The target is a PaaI family thioesterase from Vallitalea: MDMKNVVLKDDYIEARIDITDFYDQSYGIVHGGLTITFAETLAGLGSKNILDEDYMAVGQNITANHLRPKKIGGFLQGIGRLIHRGKRTHLWTIEIKDEKNKLISIVNVTNAIMELYSIKLEKGEK

The starting binder is a nanobody, numbered sequentially along its chain: QVQLQESGGGLVQAGGSLRLSCAASGTISSILYSGWYRQAPGKERELVASIFSSGFTEYADSVKGRFTISRDNAKNTVYLQMNSLKPEDTAVYYCAVITLSVGDTIKLDLYWGQGTQVTVSS

Modelled complex:
């Protein structure tokens, strides 16, 4: 599933994923795992966009509210806003919507901001 | 490509315990999500438990307090500890992972295991 229509600003990220290729193995799995994973990916990209090259963002914590199930087919639209930009912490709020613009989930992602040298010493999370 | 192999299923009496394992092998990029799903005959596949790269977990209401998902990142393996098993837990259990690949485009890919049977007798 390729991410499409990416909009990337200092405090904002938007993208979509088409989920039609997703349906052949499982009914209903789009509802939880994919939506949160998509939100984590958006928060990671958003933080990477505003960090200089000596730093990276590592997912530290998530809170999620699942409001509606997502049927197989169509797409998910993710809209992320940077709520807090600290030296050691970024907080993103990600809204996940379906192709009918219905809110599927709200996900809050906390990224820890780390120096790349420290990450290599700590087994280099990617 | 990623291959998933489940193990640990079998026949157990009600009230018993089982531990499922799902080992990932092959060309493993970033695993962002691992989950256990189950499907009983004539029913839709349902989420049982999820664990995300951050350590965040989710559980189906029907298994909360009885099942625990965990992982060993060094072995690329996710586990499901199933305690206080009930006949209604009888199903084929499937492992799923979502990987992230970054290249010309950013890709999320979903992989499924072949399943392991869990049968809980009364």
């Amino acid at each position: 599933m390729d991410m499409k229509n990416v909009v990337l600003k200092d405090d904002y990220i938007e993208a979509r994923i088409d989920i039609t290729d997703f349906y052949d193995q499982s009914y209903g799995i789009v509802h939880g795992g994919l939506t949160i994973t998509f939100a984590e990916t958006l928060a990671g990209l958003g933080s990477k966009n505003i960090l200089d090259e000596d730093y990276m963002a590592v997912g530290q914590n998530i809170t999620a509210n699942h409001l509606r199930p997502k049927k197989i087919g169509g797409f998910l639209q993710g809209i992320g806003r940077l709520i807090h930009r600290g030296k050691r912490t970024h907080l993103w709020t990600i809204e996940i919507k379906d192709e009918k613009n219905k809110l599927i989930s709200i996900v809050n992602v906390t990224n820890a901001i780390m120096e790349l040298y420290s990450i290599k010493l700590e087994k280099g999370e990617k | 490509q990623v291959q998933l192999q489940e193990s640990g299923g079998g026949l157990v009496q009600a009230g018993g315990s089982l531990r499922l394992s799902c080992a990932a092998s092959g060309t493993i990029s970033s695993i962002l999500y691992s989950g256990w799903y189950r499907q009983a005959p004539g029913k839709e596949r349902e989420l049982v438990a999820s664990i995300f790269s951050s350590g965040f977990t989710e559980y189906a209401d029907s298994v909360k307090g009885r099942f625990t998902i965990s992982r060993d990142n060094a072995k690329n393996t996710v586990y499901l500890q199933m305690n206080s098993l009930k006949p209604e837990d009888t199903a084929v259990y499937y492992c799923a992972v979502i990987t992230l690949s970054v290249g010309d485009t950013i890709k999320l890919d979903l992989y499924w295991g072949q399943g392991t049977q869990v049968t809980v007798s009364s």

The site spans the target's N-terminal M1 to M3, loop residue F22, helical residues from Q25 to L45, and strand residues from G59 to H66. The binder's CDR3 pairs backbone to backbone with the N-terminus, CDR1 and framework residues rest on the helical surface, and CDR2 reaches the strand. All structures here, and all gains, losses and ties in binding, are computed rather than measured.

The first variant combines S54N, I98S and I106L. In CDR2, S54 touches target G59 and I62. In CDR3, I98 rests on target L34 and T37, while I106 bonds to the backbone of target M3 and lies against M3 and L45. With these mutations, predicted affinity falls sharply. The variant cannot be placed reliably on the target, so there are no new contacts to explain the fall.

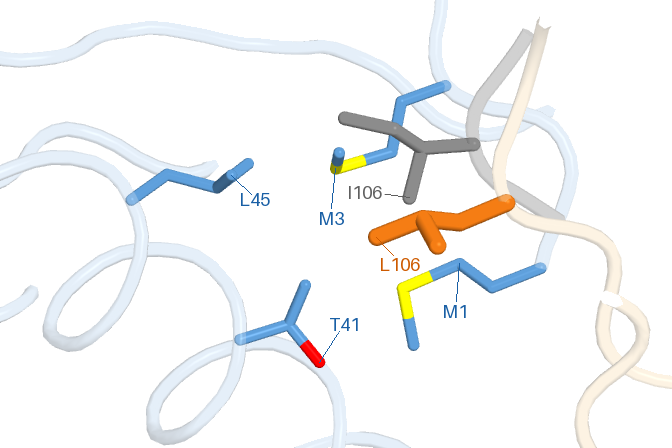
I106L is shown near target M1, M3, T41 and L45, with the old side chain gray, the new one orange and the target blue. In every panel, a dashed line is a polar contact in that particular model; a bond that most other predictions lack is treated as absent in the text.

Next comes L110F, at a CDR3 leucine that touches target I29. Its predicted effect on binding is positive, and this becomes the best design so far. The new ring meets target F22, and binder D109 gains a hydrogen bond to the backbone of target M1, although binder S53 loses one to target E40. Contact between aromatic rings may help, as may the extra hold on the N-terminus.

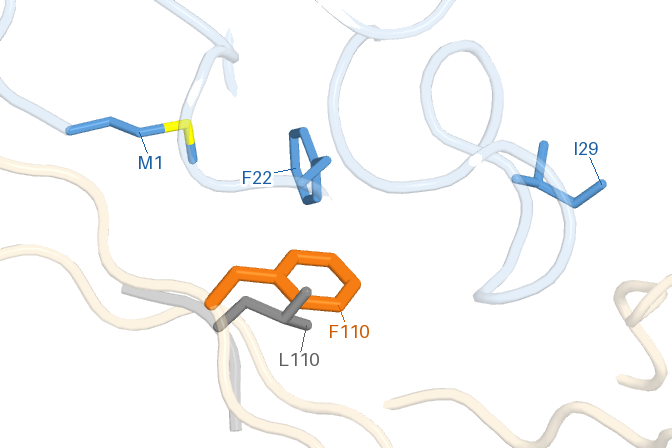
L110F is shown with target M1, F22 and I29.

S53A, F56I and D104K are then tried together. In CDR2, S53 now only grazes target E40, and F56 lies on target I62; D104 in CDR3 has no lasting contact. The takeaway is that predicted binding deteriorates. A53 still grazes E40, I56 touches target N61 and I62, and K104 stays free. Losing the broad ring at 56 or the hydroxyl at 53 could be responsible.

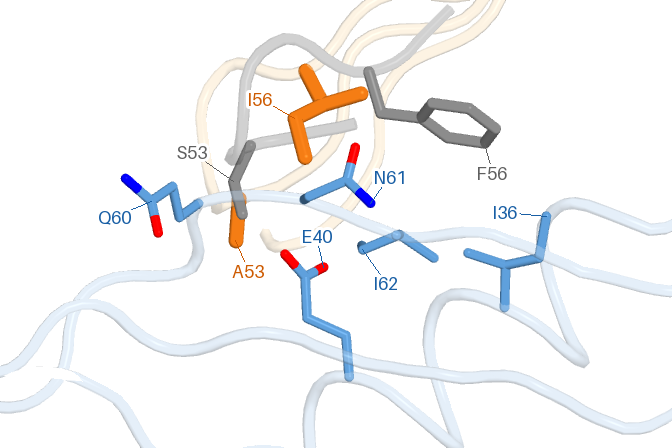
F56I and S53A are shown with target I36, E40, N61 and I62.

Another variant carries F52L, K107R and L108W. F52 in CDR2 covers target G33 and I36. In CDR3, K107 touches target M1, while L108 bonds to M1's backbone and leans on target F38. Here predicted affinity drops steeply. W108 adds target M3, I17 and T41, but L52 loses G33 and R107 only brushes the N-terminus. Binder I98 and S54 also lose packing, so the bulky tryptophan may be prying other parts of the interface apart.

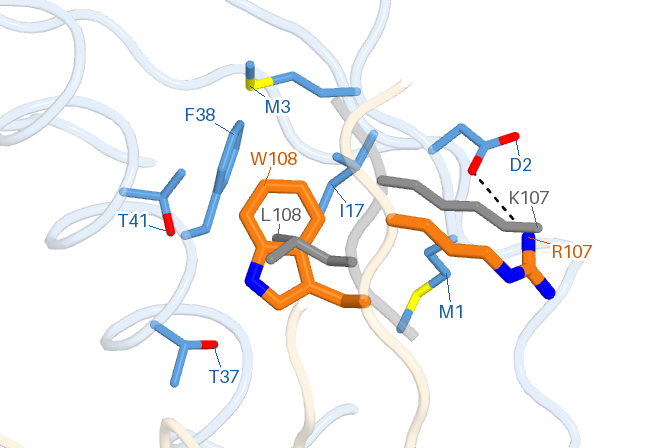
L108W and K107R are shown with target M1, D2, M3, I17, F38 and T41.

S54R is paired with I106F. S54 at this stage hydrogen-bonds to target E40 and touches G59, and I106 holds target M3 and L45. The predicted effect is strongly negative. R54 forms a salt bridge with E40, while F106 keeps its packing but loses the backbone bond to M3. That lost bond, or crowding by arginine, may outweigh the new charge pair.

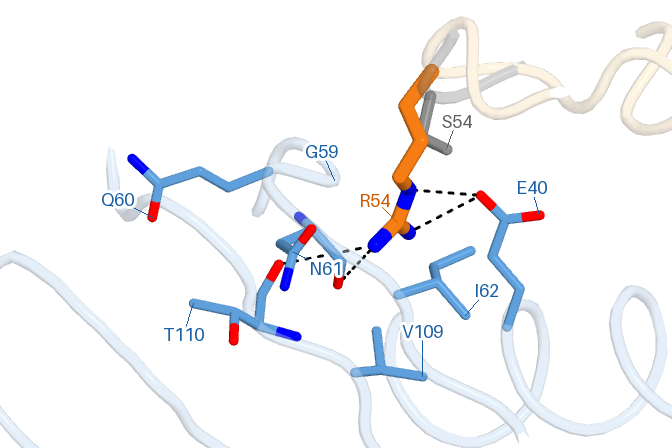
S54R is shown with target E40 and the stretch from G59 to I62.

Now consider L32R with D104K. L32 in CDR1 rests on target T37, and D104 has no regular partner. Predicted binding improves, and both mutations are carried forward. R32 only skims target T37 and E40, and K104 makes no steady contact, so direct contacts do not explain the gain. Added positive charge might suit a site containing E40 and D2, but neither mutation can be credited alone.

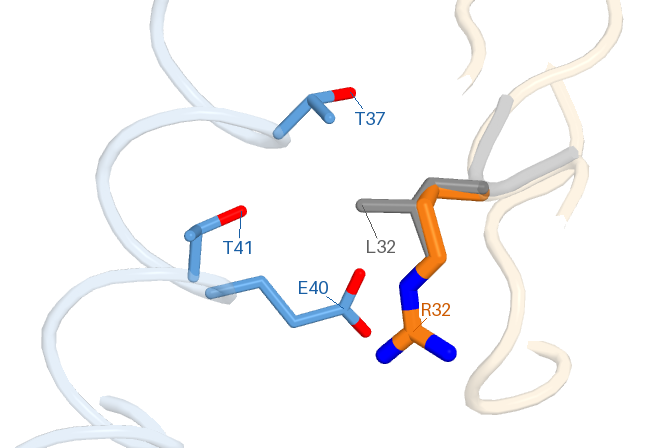
L32R is shown with target T37, E40 and T41.

F56I is next tried by itself, replacing the ring that lies on target I62. Where this mutation is made, predicted affinity declines. I56 touches target N61 and I62, but hydrogen bonds disappear between binder S54 and target E40, and between binder E58 and target H66. The phenylalanine probably helps seat CDR2 so that its polar neighbors reach their partners.

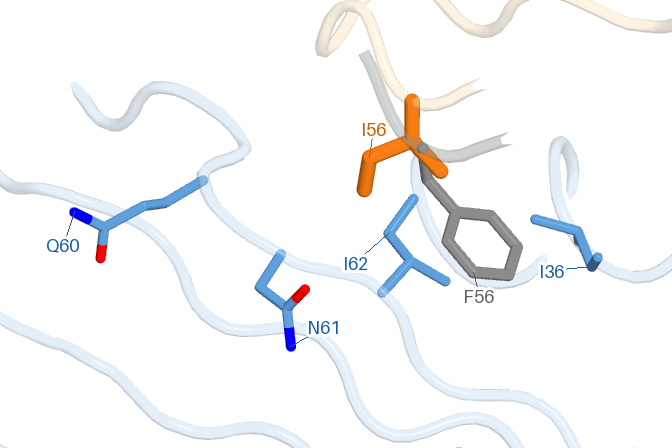
F56I is shown with target I36, Q60, N61 and I62.

The following variant joins Y33H and L108M. Y33 in CDR1 covers target I29 and G33, and L108 engages target M1 and F38. The effect on modelled binding is negative. H33 loses I29, while M108 keeps its contacts and adds target T37. Binder T105 and D109 lose hydrogen bonds to target D2 and M1. A smaller, more polar ring may cover the helical surface less well, or methionine may unsettle CDR3.

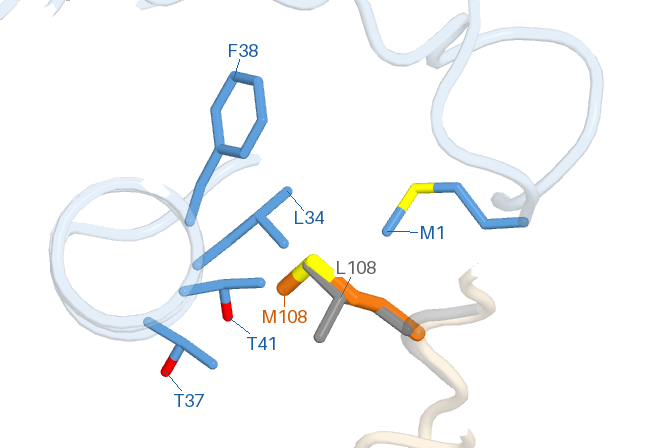
L108M is shown with target M1, T37 and F38.

F52T comes with L100Y. F52 sits on target G33 and I36, and L100 in CDR3 on target T41. Predicted binding holds about steady, and neither mutation is kept. T52 only brushes target I36, E40 and I62, while Y100 stays on T41. Binder T105, L108 and F110 gain packing as I98 loses target L34, so small adjustments in CDR3 may offset the missing ring.

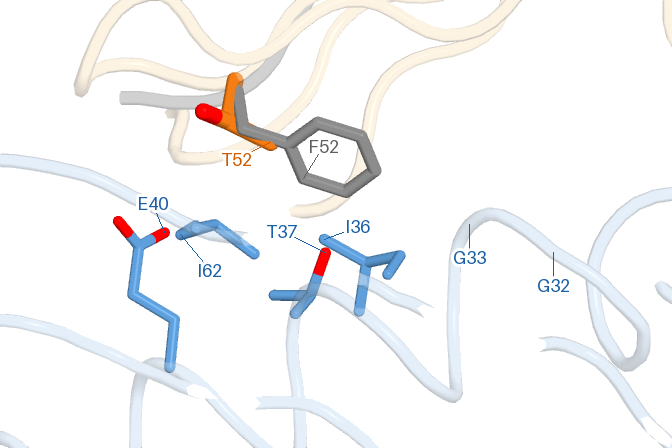
F52T is shown with target G33, I36, E40 and I62.

S54A, E58G and L108V are combined next. S54 and E58 in CDR2 hydrogen-bond to target E40 and H66 respectively, and L108 holds target M1 and F38. Predicted affinity plunges, and no dependable bound arrangement emerges. Removing hydrogen-bonding groups while shortening the leucine plausibly weakens both ends of the interface, though there are no contacts to confirm it.

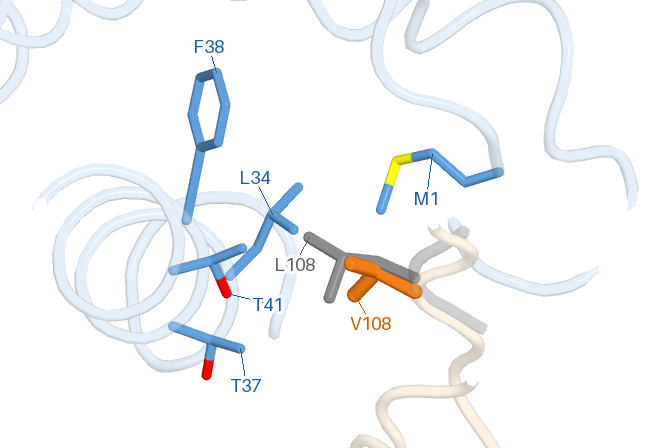
L108V is shown with target M1, T37 and F38.

Y33R and L108G replace the tyrosine on target I29 and G33 and the leucine on target F38. The computed effect is severely negative, and the binder's placement is again uncertain. Arginine brings charge to a largely nonpolar patch, and glycine removes a side chain while making the loop more flexible; either could be costly.

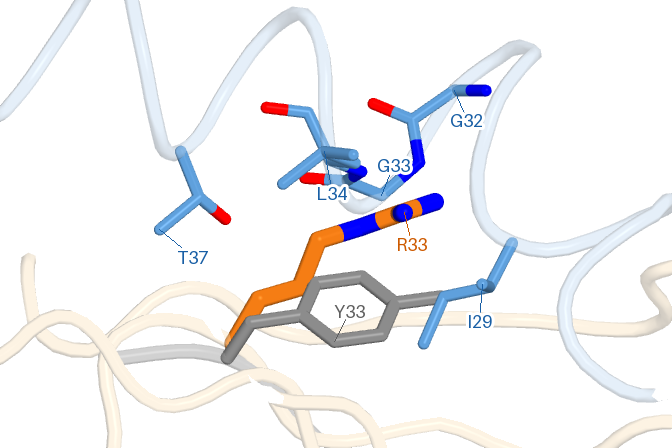
Y33R, laid onto the earlier design's pose, is shown with target I29, G33, L34 and T37.

I98L and T105Y both lie in CDR3. I98 nestles among target I29, G33, L34 and T37, and T105 hydrogen-bonds to target D2. Predicted binding deteriorates greatly. L98 retains only L34 and T37, and Y105 finds no lasting partner. Isoleucine's branching close to the backbone may fit this surface better, although the lost bond to D2 could also matter.

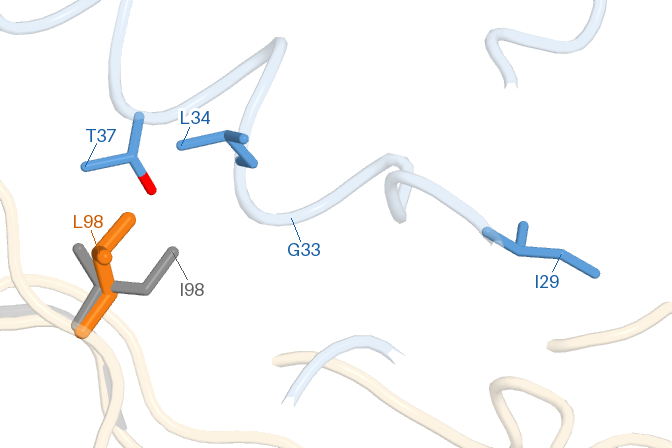
I98L is shown with target I29, G33, L34 and T37.

T57I changes a CDR2 residue that makes no steady contact with the target. Predicted affinity is essentially preserved, and the best design so far stays as it is. I57 likewise remains clear of the target, which probably explains the tolerance.

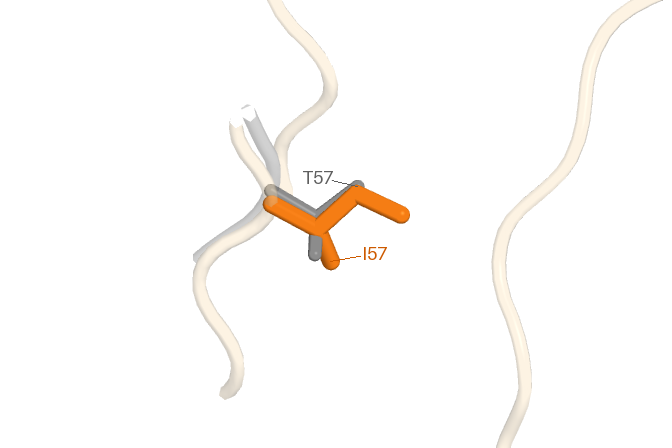
T57I is shown with no target residue close enough to draw.

Another combination is E58Q, K107R and L108I. E58 hydrogen-bonds to target H66, K107 lies against target D2, and L108 engages target M1 and F38. The predicted effect is negative. R107 makes a salt bridge with D2 and touches M1, I108 adds target M3, and binder R32 settles on target T37. Q58, however, only grazes target I36 and H66. Losing that hydrogen bond, or reshaping position 108, may cost more than the additions supply.

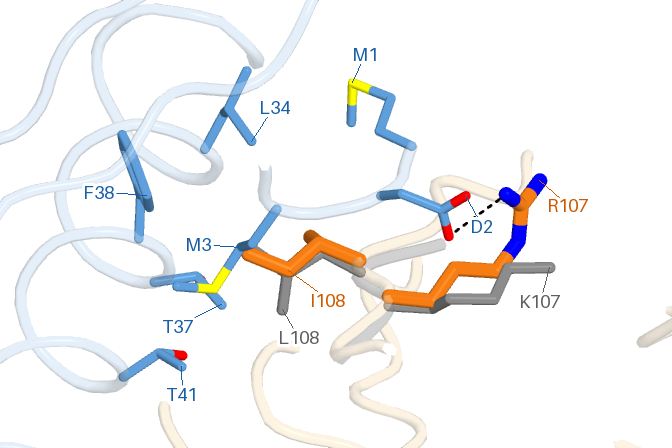
L108I and K107R are shown with target M1, D2, M3 and F38.

S34M, T57I and F110L are made together. Neither S34 in CDR1 nor T57 has a steady target contact, and F110 by now lies against target M1 and S26. Predicted binding improves, and all three mutations are kept. The restored L110 touches target F22 and I29, while M34 and I57 stay off the target. In the framework, binder R45 gains target Q25 and W112 hydrogen-bonds to target S26, though T105 loses its bond to target D2. Since T57I alone is neutral, M34 or L110 may be helping the framework settle. Phenylalanine wins at 110 earlier, so the preference there may depend on the surrounding sequence.

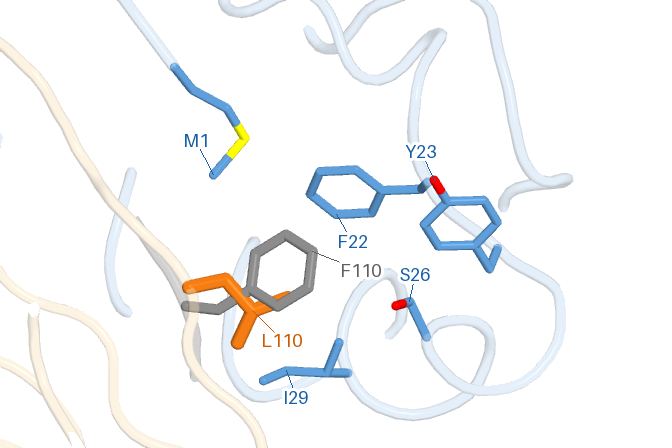
F110L is shown with target M1, F22, S26 and I29.

This variant is the best design overall: QVQLQESGGGLVQAGGSLRLSCAASGTISSIRYMGWYRQAPGKERELVASIFSSGFIEYADSVKGRFTISRDNAKNTVYLQMNSLKPEDTAVYYCAVITLSVGKTIKLDLYWGQGTQVTVSS

It differs from the start by L32R, S34M, T57I and D104K, and is predicted to bind far better, with a confidently modelled interface. None of these residues contacts the target steadily, so their benefit is presumably indirect.

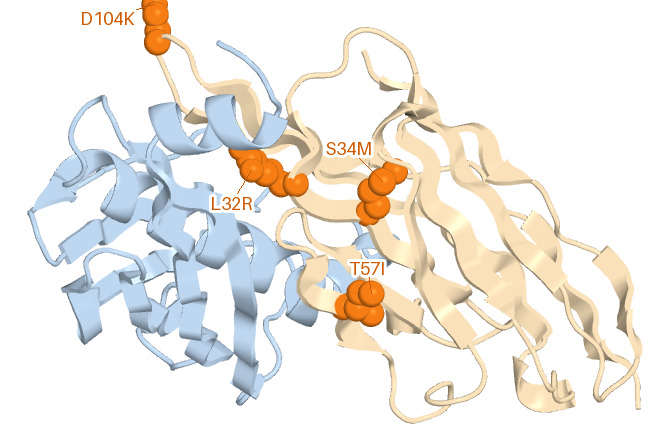
The whole final complex is shown with the target pale blue, the binder pale orange and the side chains that differ from the start as orange spheres.

The predictions favor a binder that pairs its backbone with target M1 and M3, with binder I106 and L108 laying aliphatic side chains on target M3, L45 and F38. Across target I29, G33, L34 and T37, they favor binder Y33 and I98, flanked by framework Y37 and W112 and by leucine or phenylalanine at 110. In CDR2, they favor small hydroxyl side chains at 53 and 54 for target E40, a phenylalanine at 56 for target I62, and a glutamate at 58 for target H66. Positions 52 and 100 look more forgiving, at least when changed together, and added positive charge is favored at 32 and 104 as a pair.

The predictions argue against replacing F56 with isoleucine and, less directly, against altering binder Y33, S54, E58, I98, I106 or L108. Every variant that changes one of these six is predicted to bind worse, though always alongside other mutations. Above all, avoid trading the established backbone pairing and close nonpolar fit for extra bulk or a new salt bridge.